# Nanobody edits against an ArsR-type helix-turn-helix protein

The target is a bacterial HTH arsR-type domain-containing protein: MEEGMKMDKLTNTFKVLSDDTRLRILMLLYMQDLCVCQMCGILQISQPSVSKNLAKLRDMNIVIDTRKEKFIEYSIMRDNQDNTFLISILTQLQDNLEKYPVLLDDNQRILDKDHFLNLCDNKSN

The starting nanobody, numbered sequentially along its chain: QVQLVESGGGLVQPGGSLRLSCAASGFTLSKYQNYWVRQAPGKGPEWLSHMLGKSGSTKYTDSVKGRFTISRDNAKNTLYLQMNSLKPDDTAVYYCVALGRLGTRGNYWGQGTQVTVSS

Modelled complex:
């Protein structure tokens, strides 16, 4: 842990990660920038639920949305130093993904979406 | 530059075997999630097998379990798929995939290698 992290930022990190849906969203965005429809398909969760959790994450400066042609794409704000501890936790989960079958299955579904949805990513480039 | 290059595909009779190779350059395979994925004509991609980074844990889809074996040679930075008891339904383009690190633009895919199983 880095010294000098404020207590409220530390406890907020744990509060963010304590929700199954937010954790799954963050693990996807740890891997790739995604739009809402992709996250809905991968997570098999309703669009209102995904959008509600993304709004919370955006308000906490954990994710940022970027307008693409037809879509809004979400990314983790990795340059925000307040997010360093959160990202380290996600890295540890990624390195041990086999221990968490739900997260592993979510990652698997990224492969299906990414290959055929390159259009979203190609338009942003 | 990051590159994945598959090789070892070809034409084989039903019941035959093939060994696919995927040589990686520009990154270390064992630090990434490694997948074999295939795409048959007119179908979406079907994941077959993965090998997780450091742990080397493996998983197989039911259609290939017991017939296909994923392995990795870390010294050669190369992923393999041993395919036994091949069937016509295994005909597809086979891709090697590595899921990238945070901040990349997504997965790294090879160009694919054709496997054709024909009697």
């Amino acid at each position: 842990m880095e010294e000098g992290m404020k207590m409220d930022k530390l406890t907020n990190t744990f509060k963010v990660l304590s929700d199954d849906t937010r954790l799954r969203i963050l693990m996807l965005l740890y891997m790739q920038d995604l739009c809402v429809c992709q996250m809905c398909g991968i997570l098999q969760i309703s669009q209102p639920s995904v959008s509600k959790n993304l709004a919370k994450l955006r308000d906490m400066n954990i994710v940022i949305d970027t307008r693409k042609e037809k879509f809004i794409e979400y990314s983790i704000m990795r340059d925000n130093q307040d997010n360093t501890f959160l990202i380290s936790i996600l890295t540890q989960l990624q390195d041990n993904l086999e221990k968490y079958p739900v997260l592993l299955d979510d990652n698997q579904r990224i492969l299906d979406k990414d290959h055929f949805l390159n259009l979203c990513d190609n338009k942003s480039n | 530059q990051v590159q994945l290059v598959e090789s070892g595909g070809g034409l084989v009779q039903p019941g035959g075997s093939l060994r696919l190779s995927c040589a990686a350059s520009g990154f270390t395979l064992s630090k990434y999630q490694n997948y074999w994925v295939r795409q048959a004509p007119g179908k979406g991609p079907e994941w077959l097998s993965h090998m997780l980074g450091k742990s080397g844990s493996t998983k197989y889809t039911d259609s290939v379990k017991g017939r296909f074996t994923i392995s990795r040679d870390n010294a050669k930075n190369t992923l393999y798929l041993q395919m036994n008891s091949l069937k016509p339904d295994d005909t597809a383009v086979y891709y090697c995939v590595a899921l990238g690190r945070l901040g990349t633009r997504g997965n790294y895919w090879g160009q694919g290698t054709q496997v054709t199983v024909s009697s």

Every structure and outcome here is a computed prediction, and none is an experimental measurement.

## The CDR loops

We begin with L99R and T104A in CDR3. The starting design has no reliable pose, so we cannot say what either old residue touches. Predicted affinity after these edits is reduced. The variant has no dependable placement either, leaving no contacts to explain why.

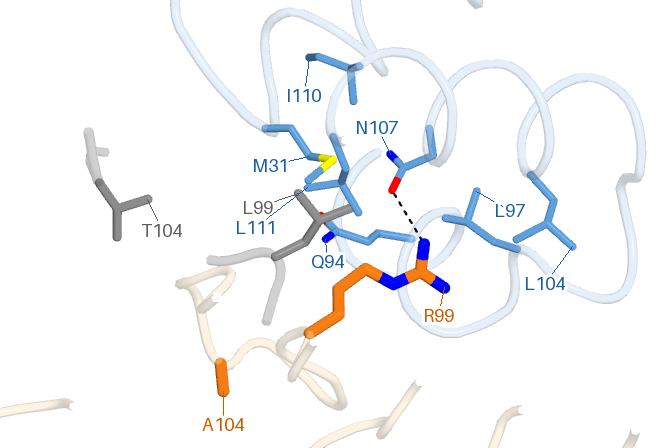
L99R and T104A near target Met31, Asn107 and Ile110, with old side chains gray, new ones orange and target residues blue. Throughout, dashed lines are the polar contacts of just the one model drawn; a bond that most other predictions lack is treated as absent in the text.

Next come Y35W, S57F and G100S, one in each CDR, again at positions without known contacts. Of the two, the starting design is the better predicted binder. All these edits add bulk, but with the pose unresolved we cannot point to a clash.

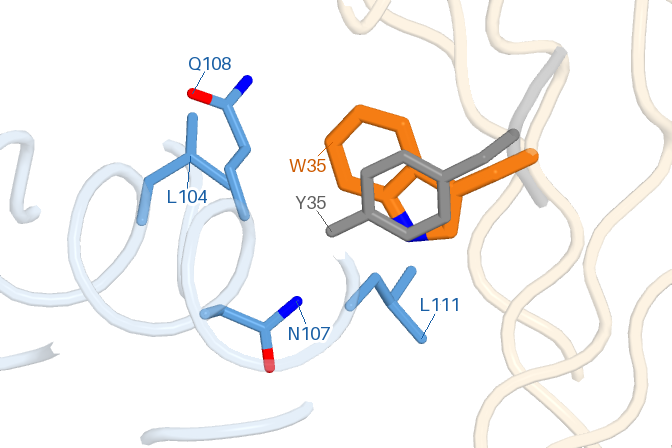
Y35W with target Leu104, Asn107, Gln108 and Leu111.

Now take Y35G, S55L and N107D, which remove a ring, add a greasy side chain and introduce an acid. The modelled interaction suffers. No trustworthy pose emerges, and the cause stays open.

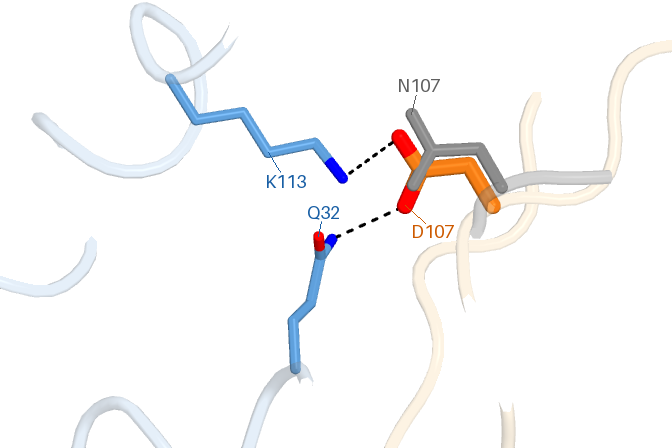
N107D with target Gln32 and Lys113, the old binder laid onto the new pose.

Another variant combines Q33S, Y35F, S57K and G106T. Relative to the start, these edits make the predicted interaction weaker. The placement is still uncertain, and we cannot tell their effects apart.

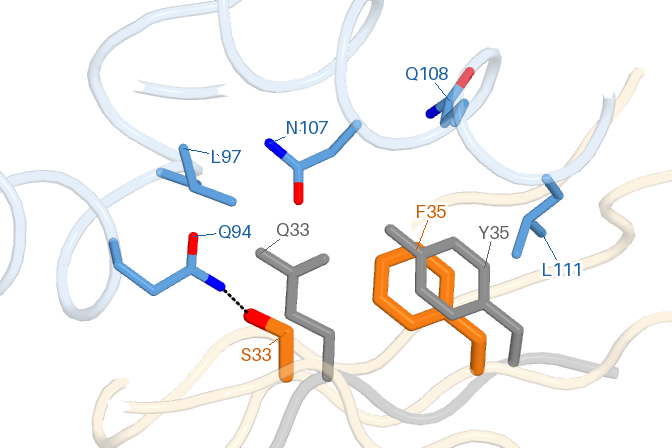
Q33S and Y35F with target Gln94, Leu97, Gln108 and Leu111.

Y35V, on its own, trades the CDR1 tyrosine for a small branched side chain. Predicted affinity is reduced. We still have no firm contacts, but this isolated edit suggests that tyrosine offers something valine cannot, perhaps reach.

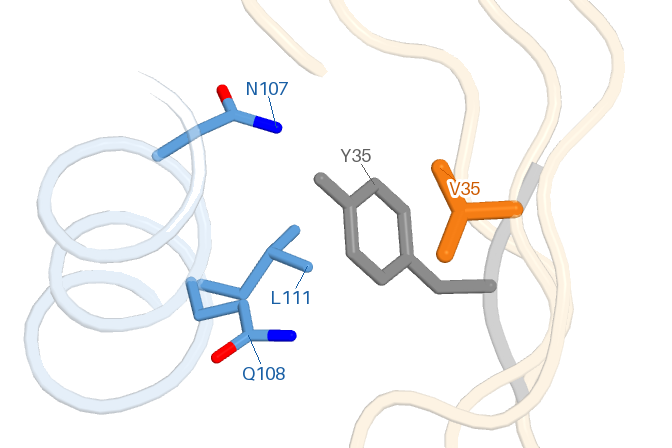
Y35V with target Asn107, Gln108 and Leu111.

## CDR3 and the surface around target Tyr30 and Arg78

G103D and G106A give side chains to two CDR3 glycines with no known partners. Of the two designs, the variant is the better predicted binder, and it becomes the current lead. A credible pose now appears, in which binder Asp103 just grazes target Arg78 and binder Ala106 has no lasting contact. Replacing glycines may restrain the loop, and an acid may suit the nearby arginine.

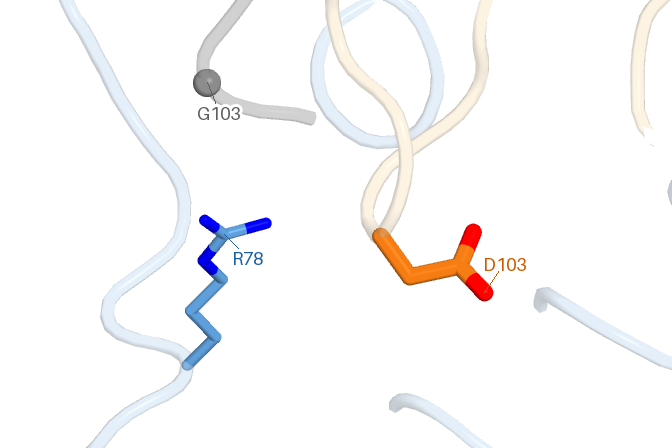
G103D with target Arg78, the old binder laid onto the new pose.

A106G reverses one of those edits, removing a methyl group that has no steady partner. The predicted interaction is essentially unaffected, so we keep the current lead. The restored glycine brushes target Gln32, while binder Ser57 loses its packing on target Glu98. We can infer that G103D supplied most of the previous gain.

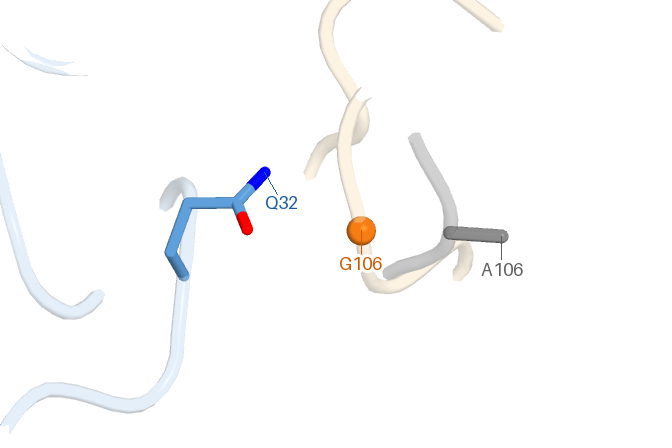
A106G with target Gln32.

Consider L52F with L102Y. In CDR2, Leu52 rests on target Leu97 and Leu104. In CDR3, Leu102 lies against target Tyr30, Arg78 and Ile87, and its backbone hydrogen-bonds to Arg78 and to the backbone of Tyr30. Relative to the current lead, the pair makes the predicted interaction weaker. The pose becomes unreliable, so contacts cannot tell us why.

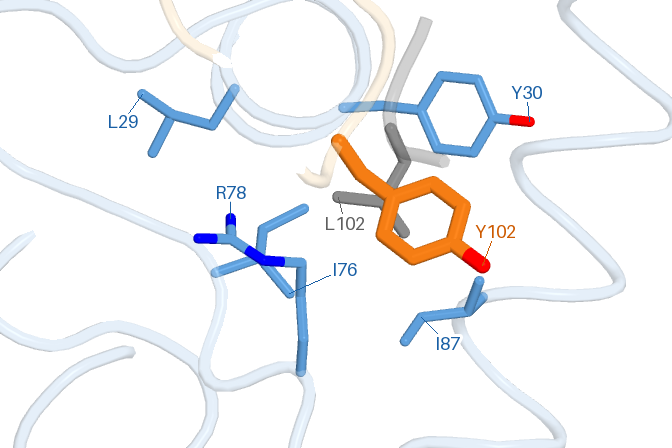
L102Y with target Tyr30, Ile76, Arg78 and Ile87.

Now we make S57T, V97K, R101S and R105G. Binder Ser57 leans on target Glu98, and Val97 lightly touches target Leu111. Binder Arg101 packs against target Tyr30 and Met31 and forms a salt bridge with Asp95. Binder Arg105 pairs with target Asp33 but sits near the like charge of Arg78.

Predicted affinity is sharply reduced, and the pose is lost. Putting a lysine beside a leucine could be costly, as could stripping away both arginines, but no edit is isolated.

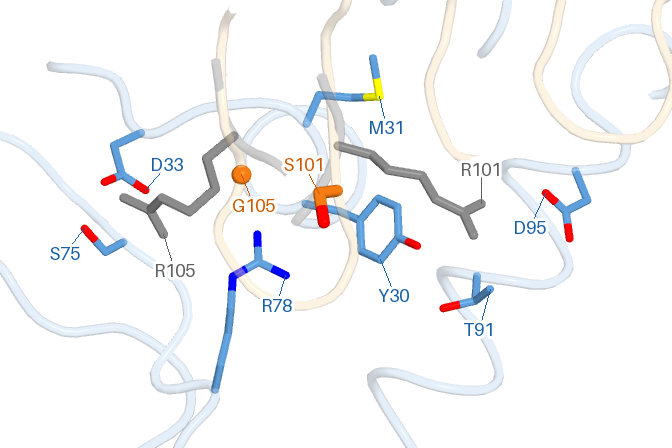
R105G and R101S with target Tyr30, Asp33, Arg78 and Asp95.

R101H, L102Y and D103E change consecutive CDR3 residues: the arginine paired with target Asp95, the leucine on target Tyr30, and the aspartate grazing target Arg78. Of the two, the variant is the better predicted binder, and it takes over as the current lead.

Binder His101 keeps the packing on Tyr30 and Met31 without the salt bridge, and Glu103 has no steady contact. Binder Tyr102 retains the leucine's packing and backbone hydrogen bonds and also reaches target Ile76. A broad ring plausibly covers this largely hydrophobic patch better, although the same edit fared worse alongside L52F.

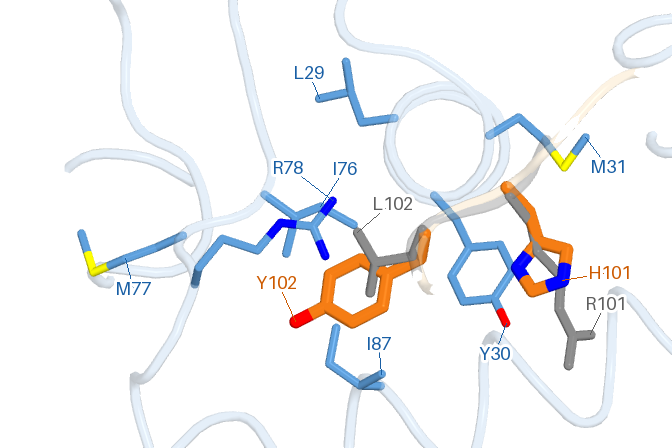
L102Y and R101H with target Tyr30, Met31, Ile76, Arg78 and Ile87.

## Target Leu97, Glu98 and Gln32

Next are Q33E, L52F, A106G and N107T. Binder Gln33 packs on target Met31 and hydrogen-bonds to target Asn107, while Leu52 now lies on target Leu97 and Glu98. Binder Ala106 has no steady partner, and the binder's own Asn107 hydrogen-bonds to target Gln32. The modelled interaction benefits, and all these edits pass into the current lead.

Binder Phe52 extends its packing to target Leu104. Glu33 only skims target Met31 and Gln94, Gly106 skims Gln32, and Thr107 keeps the hydrogen bond. Elsewhere, binder Tyr35 settles on target Gln108, and Ser57 exchanges packing on Glu98 for a hydrogen bond. Wider coverage of the helix may explain the gain. Phe52 and Tyr102 now coexist, so their earlier setback seems to depend on the surrounding sequence.

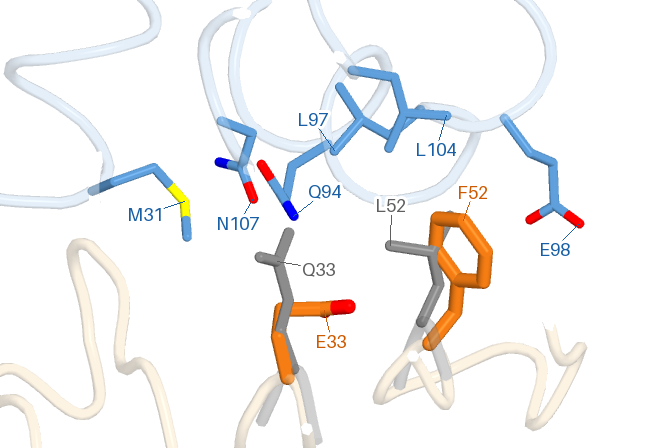
L52F and Q33E with target Met31, Gln94, Leu97, Glu98 and Leu104.

G100S alters a CDR3 glycine whose backbone hydrogen-bonds to target Gln32. Relative to the current lead, it makes the predicted interaction far weaker. No reliable pose survives. There may be no room for a side chain here, or the loop may need backbone angles that glycine adopts most easily.

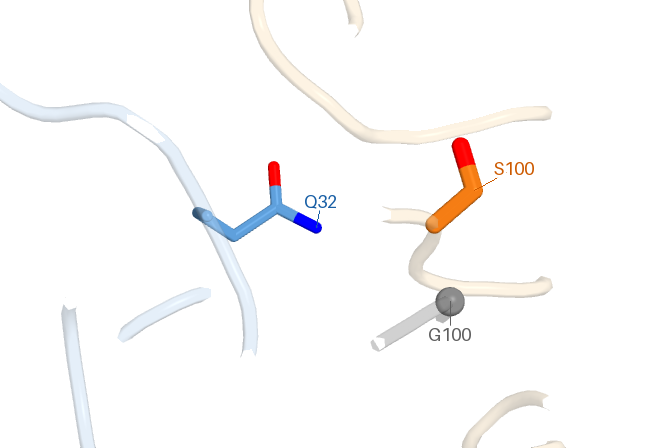
G100S with target Gln32.

K54H and G100T change that same glycine together with CDR2 Lys54, which packs against target Asp95 and forms a salt bridge with it. Predicted affinity is greatly reduced, and again the placement dissolves. Threonine would plausibly meet the same obstacle as serine, so we cannot judge the lysine separately.

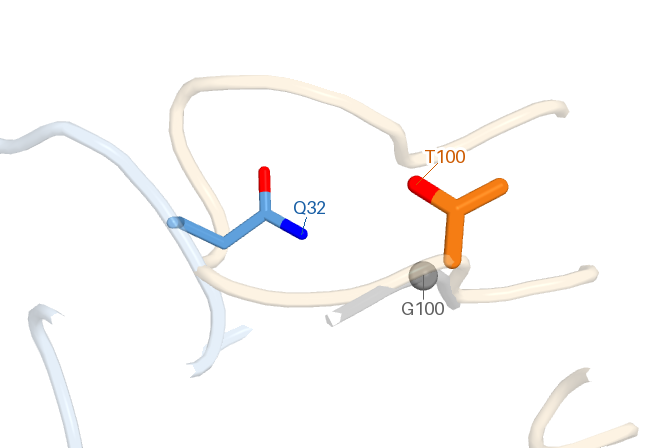
G100T with target Gln32, the variant laid onto the earlier design's pose.

Now try E33Y with S55G. Binder Glu33 lightly touches target Met31 and Gln94, and Ser55 hydrogen-bonds to target Glu98. Of the two, the current lead is by far the better predicted binder.

Binder Tyr33 does pack on Met31 and Gln94, and framework Trp47 gains target Leu111. But Gly55 has no hydroxyl to offer Glu98, binder Phe52 loses Glu98 and Leu104, and Tyr35 loses Gln108. The new ring may shift the binder, the missing hydrogen bond may loosen CDR2, or both.

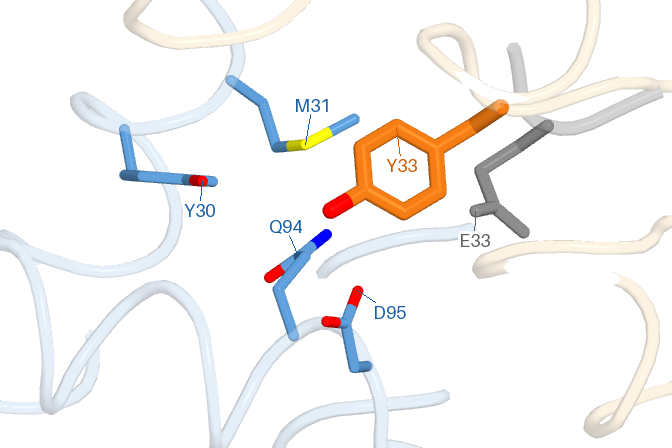
E33Y with target Tyr30, Met31, Gln94 and Asp95.

## CDR3 between target Ile110, Arg78 and Asp95

L99E puts an acid in place of a leucine nestled against target Met31, Gln32 and Ile110. The predicted interaction suffers badly, and the pose is no longer dependable. A charge is probably costly to bury among these uncharged side chains, which also fits the earlier variant carrying L99R.

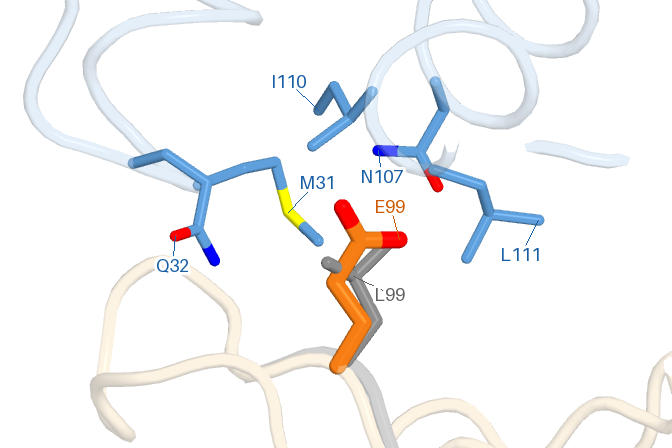
L99E with target Met31, Gln32 and Ile110, the variant laid onto the earlier design's pose.

R105P replaces the arginine that pairs with target Asp33 while sitting close to target Arg78. Relative to the current lead, this edit makes the predicted interaction stronger, and we carry it forward. Binder Pro105 has no persistent target contact. Relief from charge repulsion, a stiffer loop, or both may outweigh the lost salt bridge.

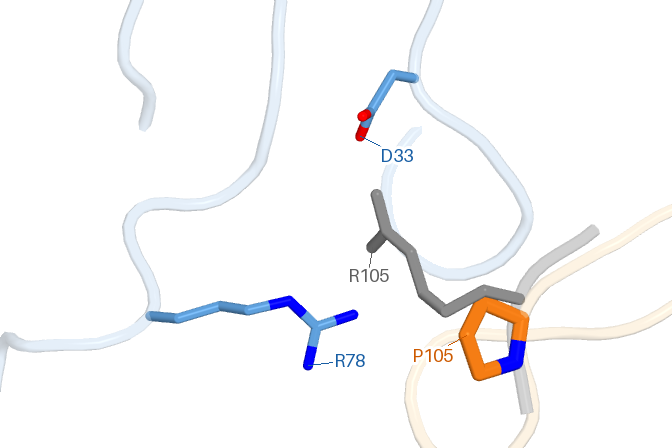
R105P with target Asp33 and Arg78.

Y35H, K54Y and Y102Q reach across the CDRs. Binder Tyr35 rests on target Gln108 and Leu111, Lys54 pairs with target Asp95, and Tyr102 covers target Tyr30, Ile76, Arg78 and Ile87. Predicted affinity falls steeply, with no convincing pose left. Smaller polar residues probably replace the tyrosines' packing poorly, and the charge pair goes too, but we cannot apportion the loss.

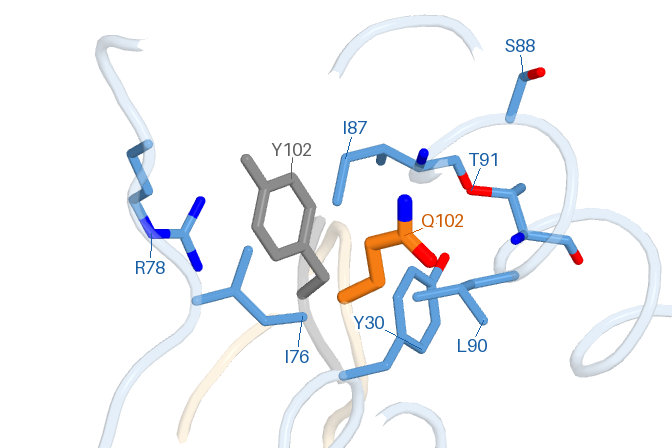
Y102Q with target Tyr30, Ile76, Arg78 and Ile87, the variant laid onto the earlier design's pose.

N34M and H101R change a CDR1 asparagine with no steady contact and the histidine lying on target Tyr30 and Met31. Of the two designs, the variant is the better predicted binder and becomes the current lead.

Binder Met34 also stays off the target. Arg101 packs on Tyr30 and regains the salt bridge to Asp95, while binder Lys54 loses its own. Binder Glu33 now rests on target Leu97, Leu99 trades target Met31 for Asn107, and Gly106 forms a backbone-to-backbone hydrogen bond with Met31. The loops may be seated better, through arginine's reach, an indirect effect of methionine, or both.

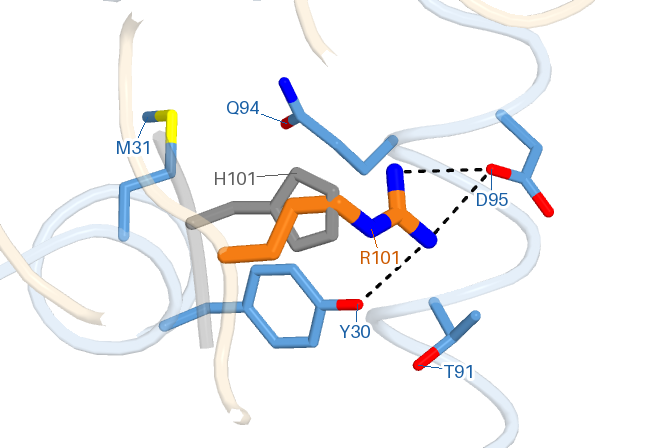
H101R with target Tyr30, Met31 and Asp95.

## The whole interface

That variant is the best overall, with a confidently modelled interface and far better predicted binding than the start. It carries Q33E, N34M, L52F, L102Y, G103E, R105P and N107T.

Its sequence is: QVQLVESGGGLVQPGGSLRLSCAASGFTLSKYEMYWVRQAPGKGPEWLSHMFGKSGSTKYTDSVKGRFTISRDNAKNTLYLQMNSLKPDDTAVYYCVALGRYETPGTYWGQGTQVTVSS

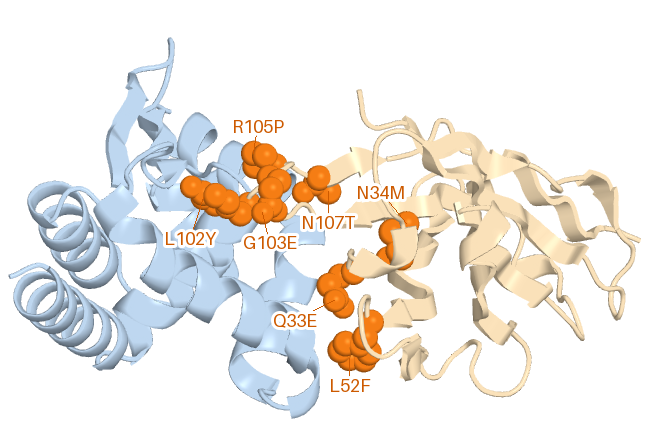
The whole final complex, with the target pale blue, the binder pale orange and side chains that differ from the start as orange spheres.

So what does this target want? In CDR3, the predictions favor glycine at binder position 100 and an uncharged, hydrophobic residue at 99, against target Asn107 and Ile110. They favor tyrosine at 102, spanning target Tyr30, Ile76, Arg78 and Ile87, and arginine at 101 to reach target Asp95, though the evidence for both comes from combined edits. An acid at 103 and proline at 105 seem to help with little direct contact, while binder Gly106 and Thr107 hydrogen-bond to target Met31 and Gln32.

Along the target's helices, the predictions favor binder Phe52 over Leu97 and Leu104, and small hydroxyl side chains at 55 and 57 for Glu98. Binder Tyr35, supported by framework Val37, Trp47 and CDR3 Val97, covers target Gln108 and Leu111.

They argue against a side chain at binder position 100, a charge at 99, arginine at 105 near target Arg78, and giving up the tyrosine at 35.